# Fitting an Antibody to a TfoX N-terminal Domain

A phenylalanine in a loop of the target, flanked by heavy-chain side chains of the starting antibody, was the most distinctive residue of this site. The target was a TfoX N-terminal domain-containing protein from a Gemmatimonadota bacterium, possibly a single domain of it. All structures and changes in binding reported here were predicted, not measured.

Target: MGFLCLRVEEQFFATCDHRTGELMVKLPRERVQELIDGGSAHPFAPSGQVFREWALVPERDEQRWAGLMAEARSFMEGT

Starting antibody Fv: VH: EVQLVESGGGLVQPGGSLRLSCAASGFTLSKFFMSWVRQAPGKGLEWVSVIDDEGDIAYADSVKGRFTISRHNSKNTLYLQMNSLRAEDTAVYYCARLQFDGAVWGQGTTVTVSS VL: DIVMTQSPSFLSASVGDRVTITCRASQGVSSLWLAWYQQKPGKAPKLLIYAADNLESGVPSRFSGSGSGTEFTLTISSLQPEDFATYYCQQGSYTPPWTFGQGTKLEIK

Predicted complex (target, then binder):
């Protein structure tokens, strides 16, 4: 399998496709902006509208992705 | 047990307005990406709009400025307000919860825009 | 915007045939959100394949998906009479808007 999806109570908070090397992850909007400003993520902006709690992480890095997914899990469990 | 039920379709004249409703049961609607998808008679599926749990919204270019997606969290209901309707908006409108590994669709509600 | 183009738009085949339907994207799309749907007249679409190559529960094993990047395929290994339907690919994760292919109408001889 070339993909992974993580959920809390049926709501997904992270998906990645190891075949294409992209991670989509749900984080607090301030954290998403920090990642974008730091150059490590892109905004998710379908039809030009930014979805502020989602980050697209294009660089394949298993350890960094694991950390982001753990952050996302904590965010979802706190909400 | 997850279910979506659309309502509010009907016949309306060009330039008119209509509001569609989608009642969700078996899950909390406001926690998911929720979409409207339409299908004109004899045509393919066309995504119309999406709203996420934060309330961020996207629209297809063909409906921007005319349609508004919204929800009422305590009623667990999704809405599509359609203004300035045109003949080409004639379609069955589906409410859908589209996820990467699953999809829940309503049965659709029919909107006909005709003189 | 990403355009999803299906080929063929119309297909007529016999029971038992192997059928392949292709969906081509105008730019690279995520396999994670690439789905195939079956729709019969008067019914809502039914999910067949998710994440490009994963079979939805309850879907017969004669259906399979493959592909990545810009080209994806749905294959029916041995066509059955109940497979008369229109088939749609759908992408929904990378770039707006979330889009469907134009559909492939499969007719059984």
């Amino acid at each position: 399998m070339g993909f992974l999806c993580l959920r809390v109570e049926e709501q997904f908070f992270a998906t990645c496709d190891h075949r294409t090397g992209e991670l989509m992850v749900k984080l607090p909007r301030e954290r998403v902006q920090e990642l974008i400003d730091g150059g490590s993520a892109h905004p998710f902006a379908p039809s030009g509208q930014v979805f502020r709690e989602w980050a697209l992480v294009p660089e394949r890095d298993e350890q960094r992705w694991a950390g982001l997914m753990a952050e996302a899990r904590s965010f979802m469990e706190g909400t | 047990e997850v279910q979506l039920v659309e309502s509010g379709g009907g016949l309306v004249q060009p330039g008119g307005s209509l509001r569609l409703s989608c009642a969700a049961s078996g899950f909390t609607l406001s926690k998911f990406f929720m979409s409207w998808v339409r299908q004109a008679p004899g045509k393919g599926l066309e995504w119309v709009s999406v709203i996420d749990d934060e309330g961020d919204i996207a629209y297809a270019d063909s409906v921007k400025g005319r349609f508004t997606i919204s929800r009422h969290n305590s009623k667990n209901t999704l809405y599509l307000q359609m203004n300035s309707l045109r003949a080409e908006d004639t379609a069955v409108y589906y409410c859908a919860r589209l996820q990467f590994d699953g999809a829940v669709w309503g049965q659709g509600t029919t909107v006909t825009v005709s003189s | 915007d990403i355009v999803m183009t299906q080929s063929p738009s119309f297909l007529s085949a016999s029971v038992g045939d192997r059928v392949t339907i292709t969906c081509r994207a105008s730019q690279g799309v995520s396999s994670l959100w690439l789905a195939w749907y079956q729709q019969k007249p008067g019914k809502a679409p039914k999910l067949l394949i998710y994440a490009a190559d994963n079979l939805e529960s309850g879907v017969p094993s004669r259906f399979s998906g493959s592909g990545s990047g810009t080209e994806f395929t749905l294959t029916i290994s041995s066509l059955q009479p109940e497979d008369f339907a229109t088939y749609y690919c759908q992408q929904g994760s990378y770039t707006p808007p979330w889009t469907f292919g134009q559909g492939t109408k499969l007719e059984i001889k």

Numbering runs sequentially along each chain. Antibody residues are marked heavy or light, and the phenylalanine above is target Phe51. Each variant was built on the incumbent, the best design so far, and compared with it.

## 1. Heavy phenylalanine 33 to tryptophan

Heavy Phe33, in CDR-H1, lay against target Phe44, Phe51 and Trp54. The variant's predicted affinity decreased, and the incumbent stayed. No reliable pose emerged, although the larger indole may have crowded this aromatic cluster.

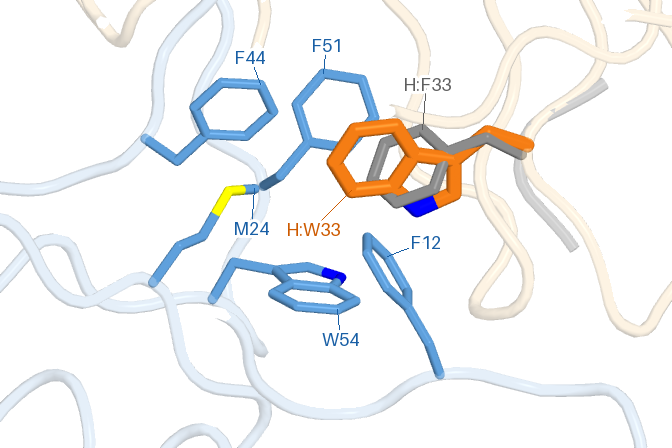
Heavy phenylalanine 33 to tryptophan, with the old side chain gray, the new one orange, and target Phe12, Met24, Phe44, Phe51 and Trp54 blue. In every panel, a dashed line is a polar contact in that particular model; a bond that most other predictions lack is treated as absent in the text.

## 2. Heavy aspartate 101 to glycine

Heavy Asp101, in CDR-H3, formed a salt bridge with target Arg7. The substitution appeared detrimental to predicted binding and was dropped. The complex could not be modelled with confidence, but glycine cannot pair with arginine and may also have loosened the loop.

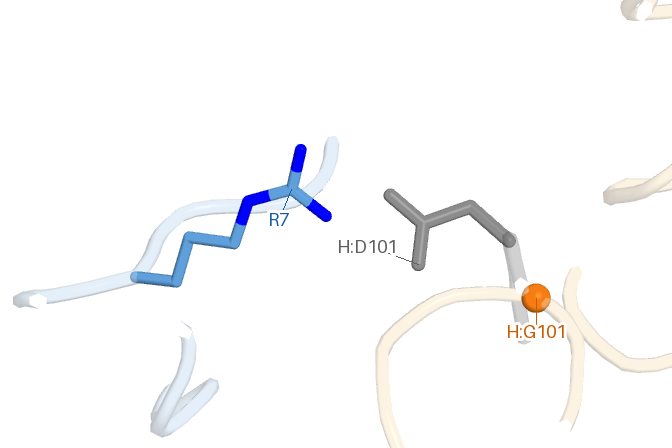
Heavy aspartate 101 to glycine, with target Arg7.

## 3. Light tyrosine 94 to serine

Light Tyr94, in CDR-L3, was hydrogen-bonded to target Glu22. Serine brought essentially no change in predicted binding and was not kept. It only grazed target Phe44, Ala45 and Pro46. Heavy Tyr59 lost its bond to target Ser47, while new light-chain bonds to target Arg19 may have compensated.

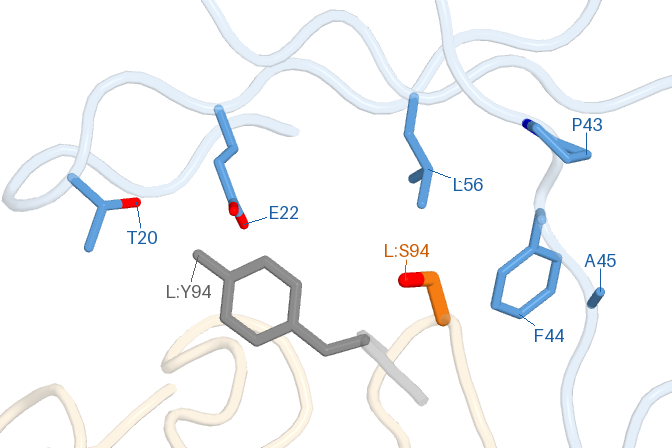
Light tyrosine 94 to serine, with target Glu22, Phe44, Ala45 and nearby residues.

## 4. Heavy glutamine 99 to methionine and light tryptophan 33 to phenylalanine

Heavy Gln99, in CDR-H3, brushed target Arg7, Glu10 and Phe12, while light Trp33, in CDR-L1, rested against Phe12. Together the substitutions increased predicted affinity, and the variant became the incumbent.

Heavy Met99 only skimmed target Glu10, light Phe33 held no persistent contact, and light Ser31 gained a hydrogen bond to target Arg19. These contacts hardly explained the gain, and neither substitution could be credited alone.

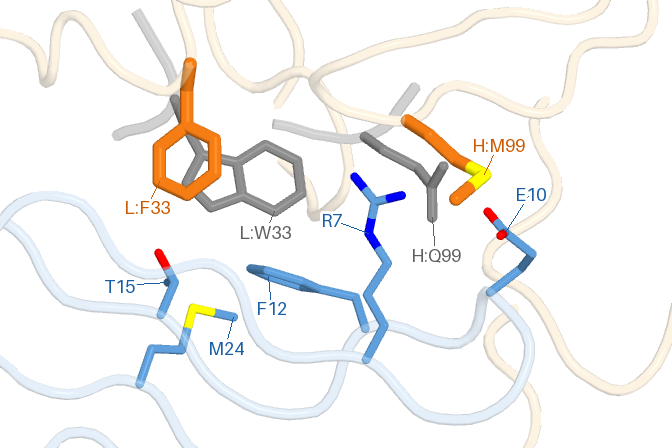
Heavy glutamine 99 to methionine and light tryptophan 33 to phenylalanine, with target Arg7, Glu10, Phe12, Thr15 and Met24.

## 5. Heavy phenylalanine 33 to tryptophan in the new background

Heavy Phe33 now touched target Phe51 and Trp54. With tryptophan in place, the binder was predicted to underperform the incumbent by a wide margin, and it was discarded. Again no dependable pose was found, consistent with limited room for a larger ring.

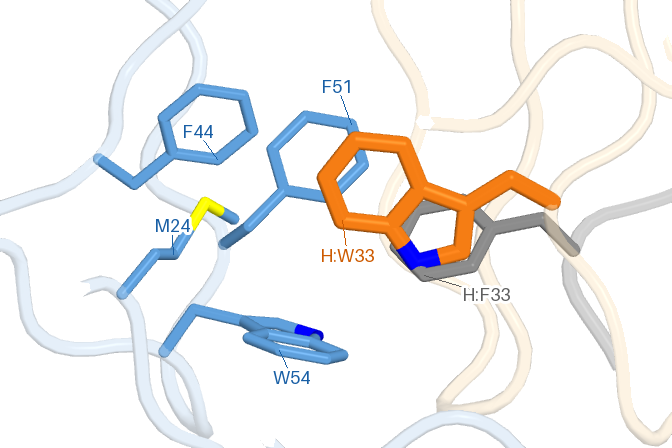
Heavy phenylalanine 33 to tryptophan, with target Met24, Phe44, Phe51 and Trp54.

## 6. Light proline 96 to serine

Light Pro96, in CDR-L3, sat against target Pro46 and Phe51. When serine replaced it, predicted binding went up sharply, giving a new incumbent.

The serine made only glancing contact with target Ala45, Pro46 and Ser47. Elsewhere, heavy Thr28 and Lys31 engaged target Glu10, and light Ser31 released target Arg19. Removing proline's backbone constraint may have let the whole antibody settle differently.

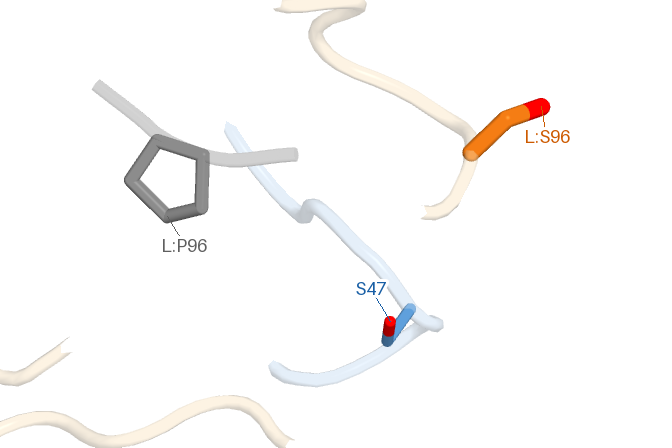
Light proline 96 to serine, with the old binder laid onto the new pose and target Ser47 drawn.

## 7. Heavy threonine 28 to valine

Heavy Thr28, in CDR-H1, hydrogen-bonded to target Glu10 through both backbone and side chain. The variant roughly matched the incumbent in predicted affinity, and threonine stayed. Valine, similar in shape but lacking the hydroxyl, kept no lasting contact, and heavy Lys31 lost its salt bridge to Glu10. These polar links seemed dispensable, perhaps because water competed for them.

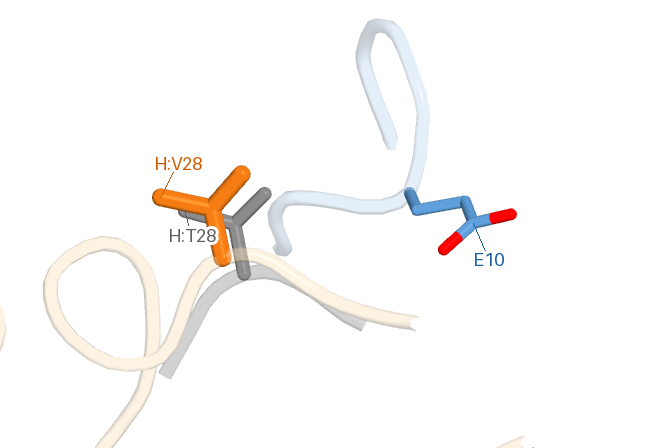
Heavy threonine 28 to valine, with target Glu10.

## 8. Light glycine 92 to tyrosine

Light Gly92, in CDR-L3, was in marginal contact with target Phe44. The substitution appeared beneficial to predicted binding and was carried forward. Tyrosine reached Phe44 just as faintly, so target contacts did not explain the gain. It may have steadied the antibody's own loops.

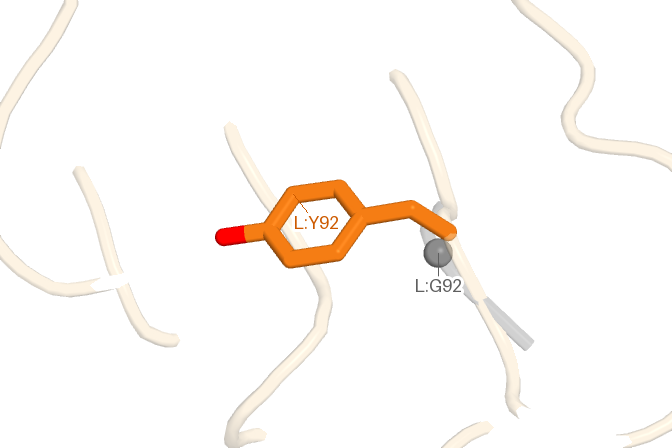
Light glycine 92 to tyrosine, with no target residue close enough to be drawn.

## 9. Heavy methionine 99 to tyrosine

In the incumbent, heavy Met99 nestled against target Met24 and Phe44. Tyrosine gave a far worse predicted binder and was rejected. Its ring met target Phe12 instead, while heavy Phe32 lost Phe12 and heavy Phe33 lost Met24. A rigid ring probably disturbed packing that a flexible, nonpolar chain could accommodate.

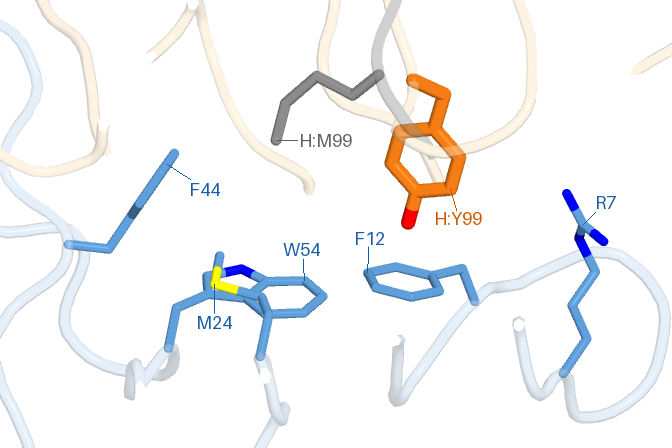
Heavy methionine 99 to tyrosine, with target Arg7, Phe12, Met24, Phe44 and Trp54.

## 10. Light tyrosine 94 to serine in the new background

Light Tyr94 now lay against target His42, Phe44 and Leu56, with a backbone-to-backbone hydrogen bond to Ala45. The substitution did not appreciably alter predicted affinity, and tyrosine remained. Serine lost His42 but kept the other contacts, including the backbone bond. As in variant 3, the ring seemed unnecessary.

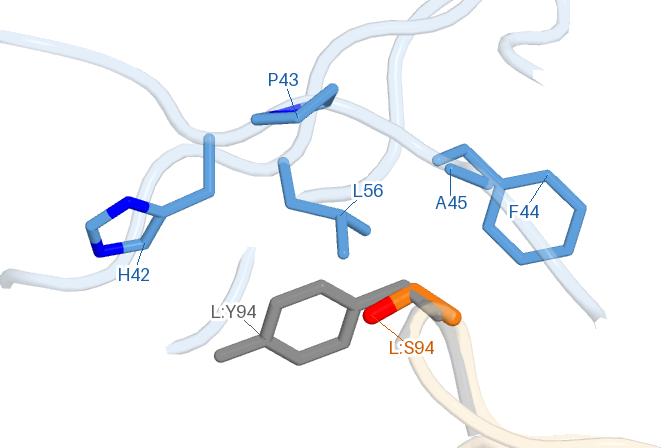
Light tyrosine 94 to serine, with target His42, Pro43, Phe44, Ala45 and Leu56.

## 11. Light serine 93 to alanine

Light Ser93, in CDR-L3, just reached target Pro46. With alanine in place, the binder was predicted to perform about as well as the incumbent, which stayed. Alanine made no stable contact, and light Phe33 and Trp98 slipped off target Phe44. The hydroxyl apparently contributed little.

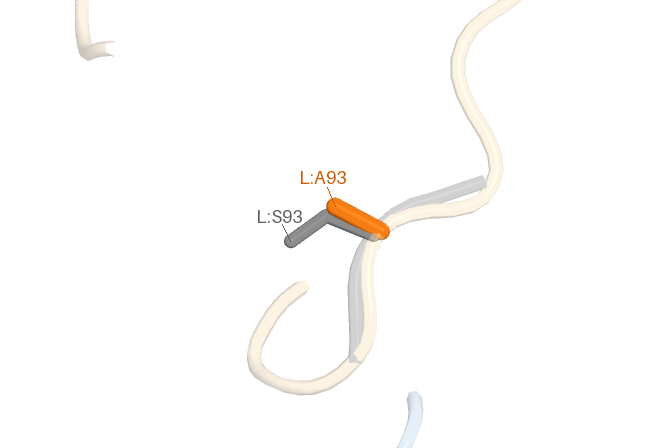
Light serine 93 to alanine, with no target residue close enough to be drawn.

## 12. Heavy aspartate 53 to leucine and light aspartate 53 to glutamate

Heavy Asp53, in CDR-H2, hydrogen-bonded to target Gln11 and Trp54 and paired with Lys26, close to the like charge of target Glu53. Light Asp53, in CDR-L2, paired with target Arg19, near Asp17. With both substitutions, predicted binding went down, and neither was kept.

Light Glu53 preserved its predecessor's contacts, whereas heavy Leu53 merely leaned on target Gln11 and Lys26. The lost polar bonds were a plausible cause, but the substitutions were not tested separately.

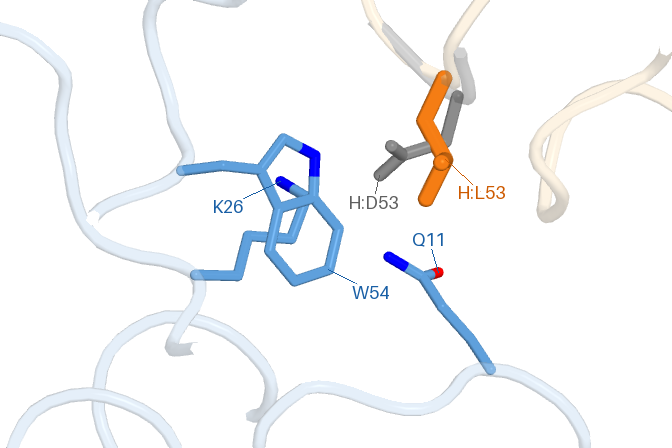
Heavy aspartate 53 to leucine, with target Gln11, Lys26 and Trp54.

## 13. Heavy glutamate 54 to aspartate and heavy phenylalanine 100 to proline

Heavy Glu54, in CDR-H2, formed a salt bridge with target Arg29 and touched target Glu53. Heavy Phe100, in CDR-H3, contacted target Cys5, Phe12, Thr15 and Trp54. The variant's predicted affinity fell below the incumbent's, and it was set aside.

Heavy Asp54 retained the salt bridge, but heavy Pro100 lost Cys5 and Trp54. Reduced nonpolar coverage or a constrained loop could have contributed, though this pair alone could not establish the cause.

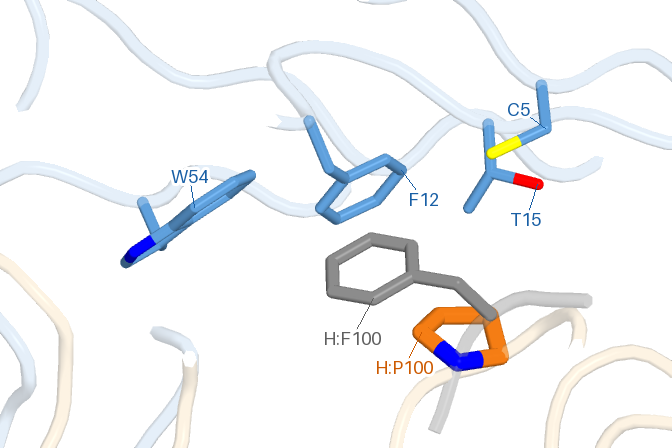
Heavy phenylalanine 100 to proline, with target Cys5, Phe12, Thr15 and Trp54.

## 14. Heavy phenylalanine 33 to methionine

Heavy Phe33 was now surrounded by target Met24, Phe44, Phe51 and Trp54. The substitution appeared strongly detrimental to predicted binding and was dropped. Methionine kept the aromatic neighbors but lost Met24, and heavy Met99 lost Phe44. Taken with the tryptophan variants, this suggested a need for both the flat shape and the size of a phenyl ring.

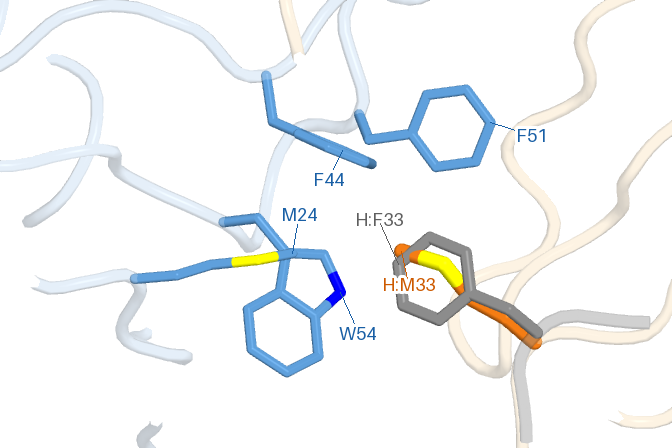
Heavy phenylalanine 33 to methionine, with target Met24, Phe44, Phe51 and Trp54.

## 15. Heavy glutamate 54 to aspartate

Heavy Glu54 paired with target Arg29, beside target Glu53. Aspartate alone produced no real change in predicted binding, and glutamate stayed. The shorter acid still reached Arg29, suggesting that either length served. This pointed to the proline as the likely liability in variant 13.

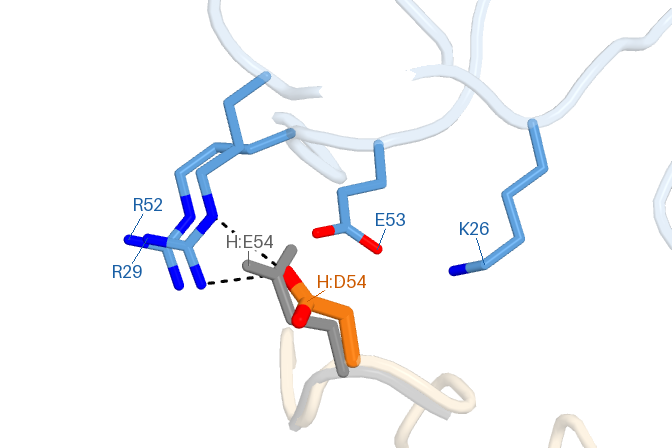
Heavy glutamate 54 to aspartate, with target Lys26, Arg29, Arg52 and Glu53.

## 16. Light leucine 32 to tyrosine

Light Leu32, in CDR-L1, fitted against target Phe3, Cys16, Asp17 and Glu22. The substitution greatly decreased predicted affinity and was rejected. Tyrosine kept Phe3 but traded the others for target Met24 and Thr15, hydrogen-bonding to the latter. Heavy Phe33 lost Met24 and heavy Asp101 lost Phe3, suggesting that the longer side chain displaced useful packing.

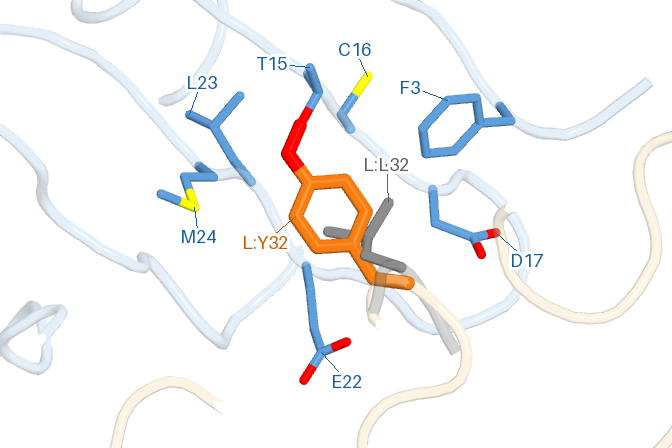
Light leucine 32 to tyrosine, with target Phe3, Thr15, Cys16, Asp17, Glu22, Leu23 and Met24.

## What the target wanted

The best design was variant 8, which combined heavy Met99 with light Phe33, Tyr92 and Ser96. It was predicted to bind far better than the starting antibody, with a confidently modelled interface.

Final antibody Fv: VH: EVQLVESGGGLVQPGGSLRLSCAASGFTLSKFFMSWVRQAPGKGLEWVSVIDDEGDIAYADSVKGRFTISRHNSKNTLYLQMNSLRAEDTAVYYCARLMFDGAVWGQGTTVTVSS VL: DIVMTQSPSFLSASVGDRVTITCRASQGVSSLFLAWYQQKPGKAPKLLIYAADNLESGVPSRFSGSGSGTEFTLTISSLQPEDFATYYCQQYSYTSPWTFGQGTKLEIK

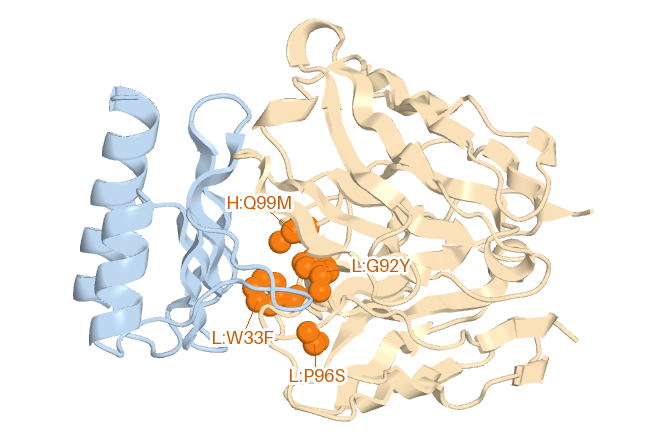
The final complex, with the target pale blue, the binder pale orange, and side chains that differ from the start as orange spheres.

The predictions favored closely fitted nonpolar side chains at the core: phenylalanine at heavy 33 among target Met24, Phe44, Phe51 and Trp54, methionine at heavy 99, leucine at light 32 and probably phenylalanine at heavy 100. In CDR-L3 they favored serine at light 96 and tyrosine at light 92, apparently for indirect reasons.

Around that core, the models favored acids facing the target's basic residues: heavy Asp101 for Arg7 and, less certainly, heavy Asp53 for Lys26. Either acid served at heavy 54 opposite Arg29, while heavy 28, light 93 and light 94 tolerated the substitutions tried.

The predictions disfavored larger aromatic side chains at heavy 33, heavy 99 and light 32, methionine at heavy 33, glycine at heavy 101, and proline at light 96 and probably heavy 100.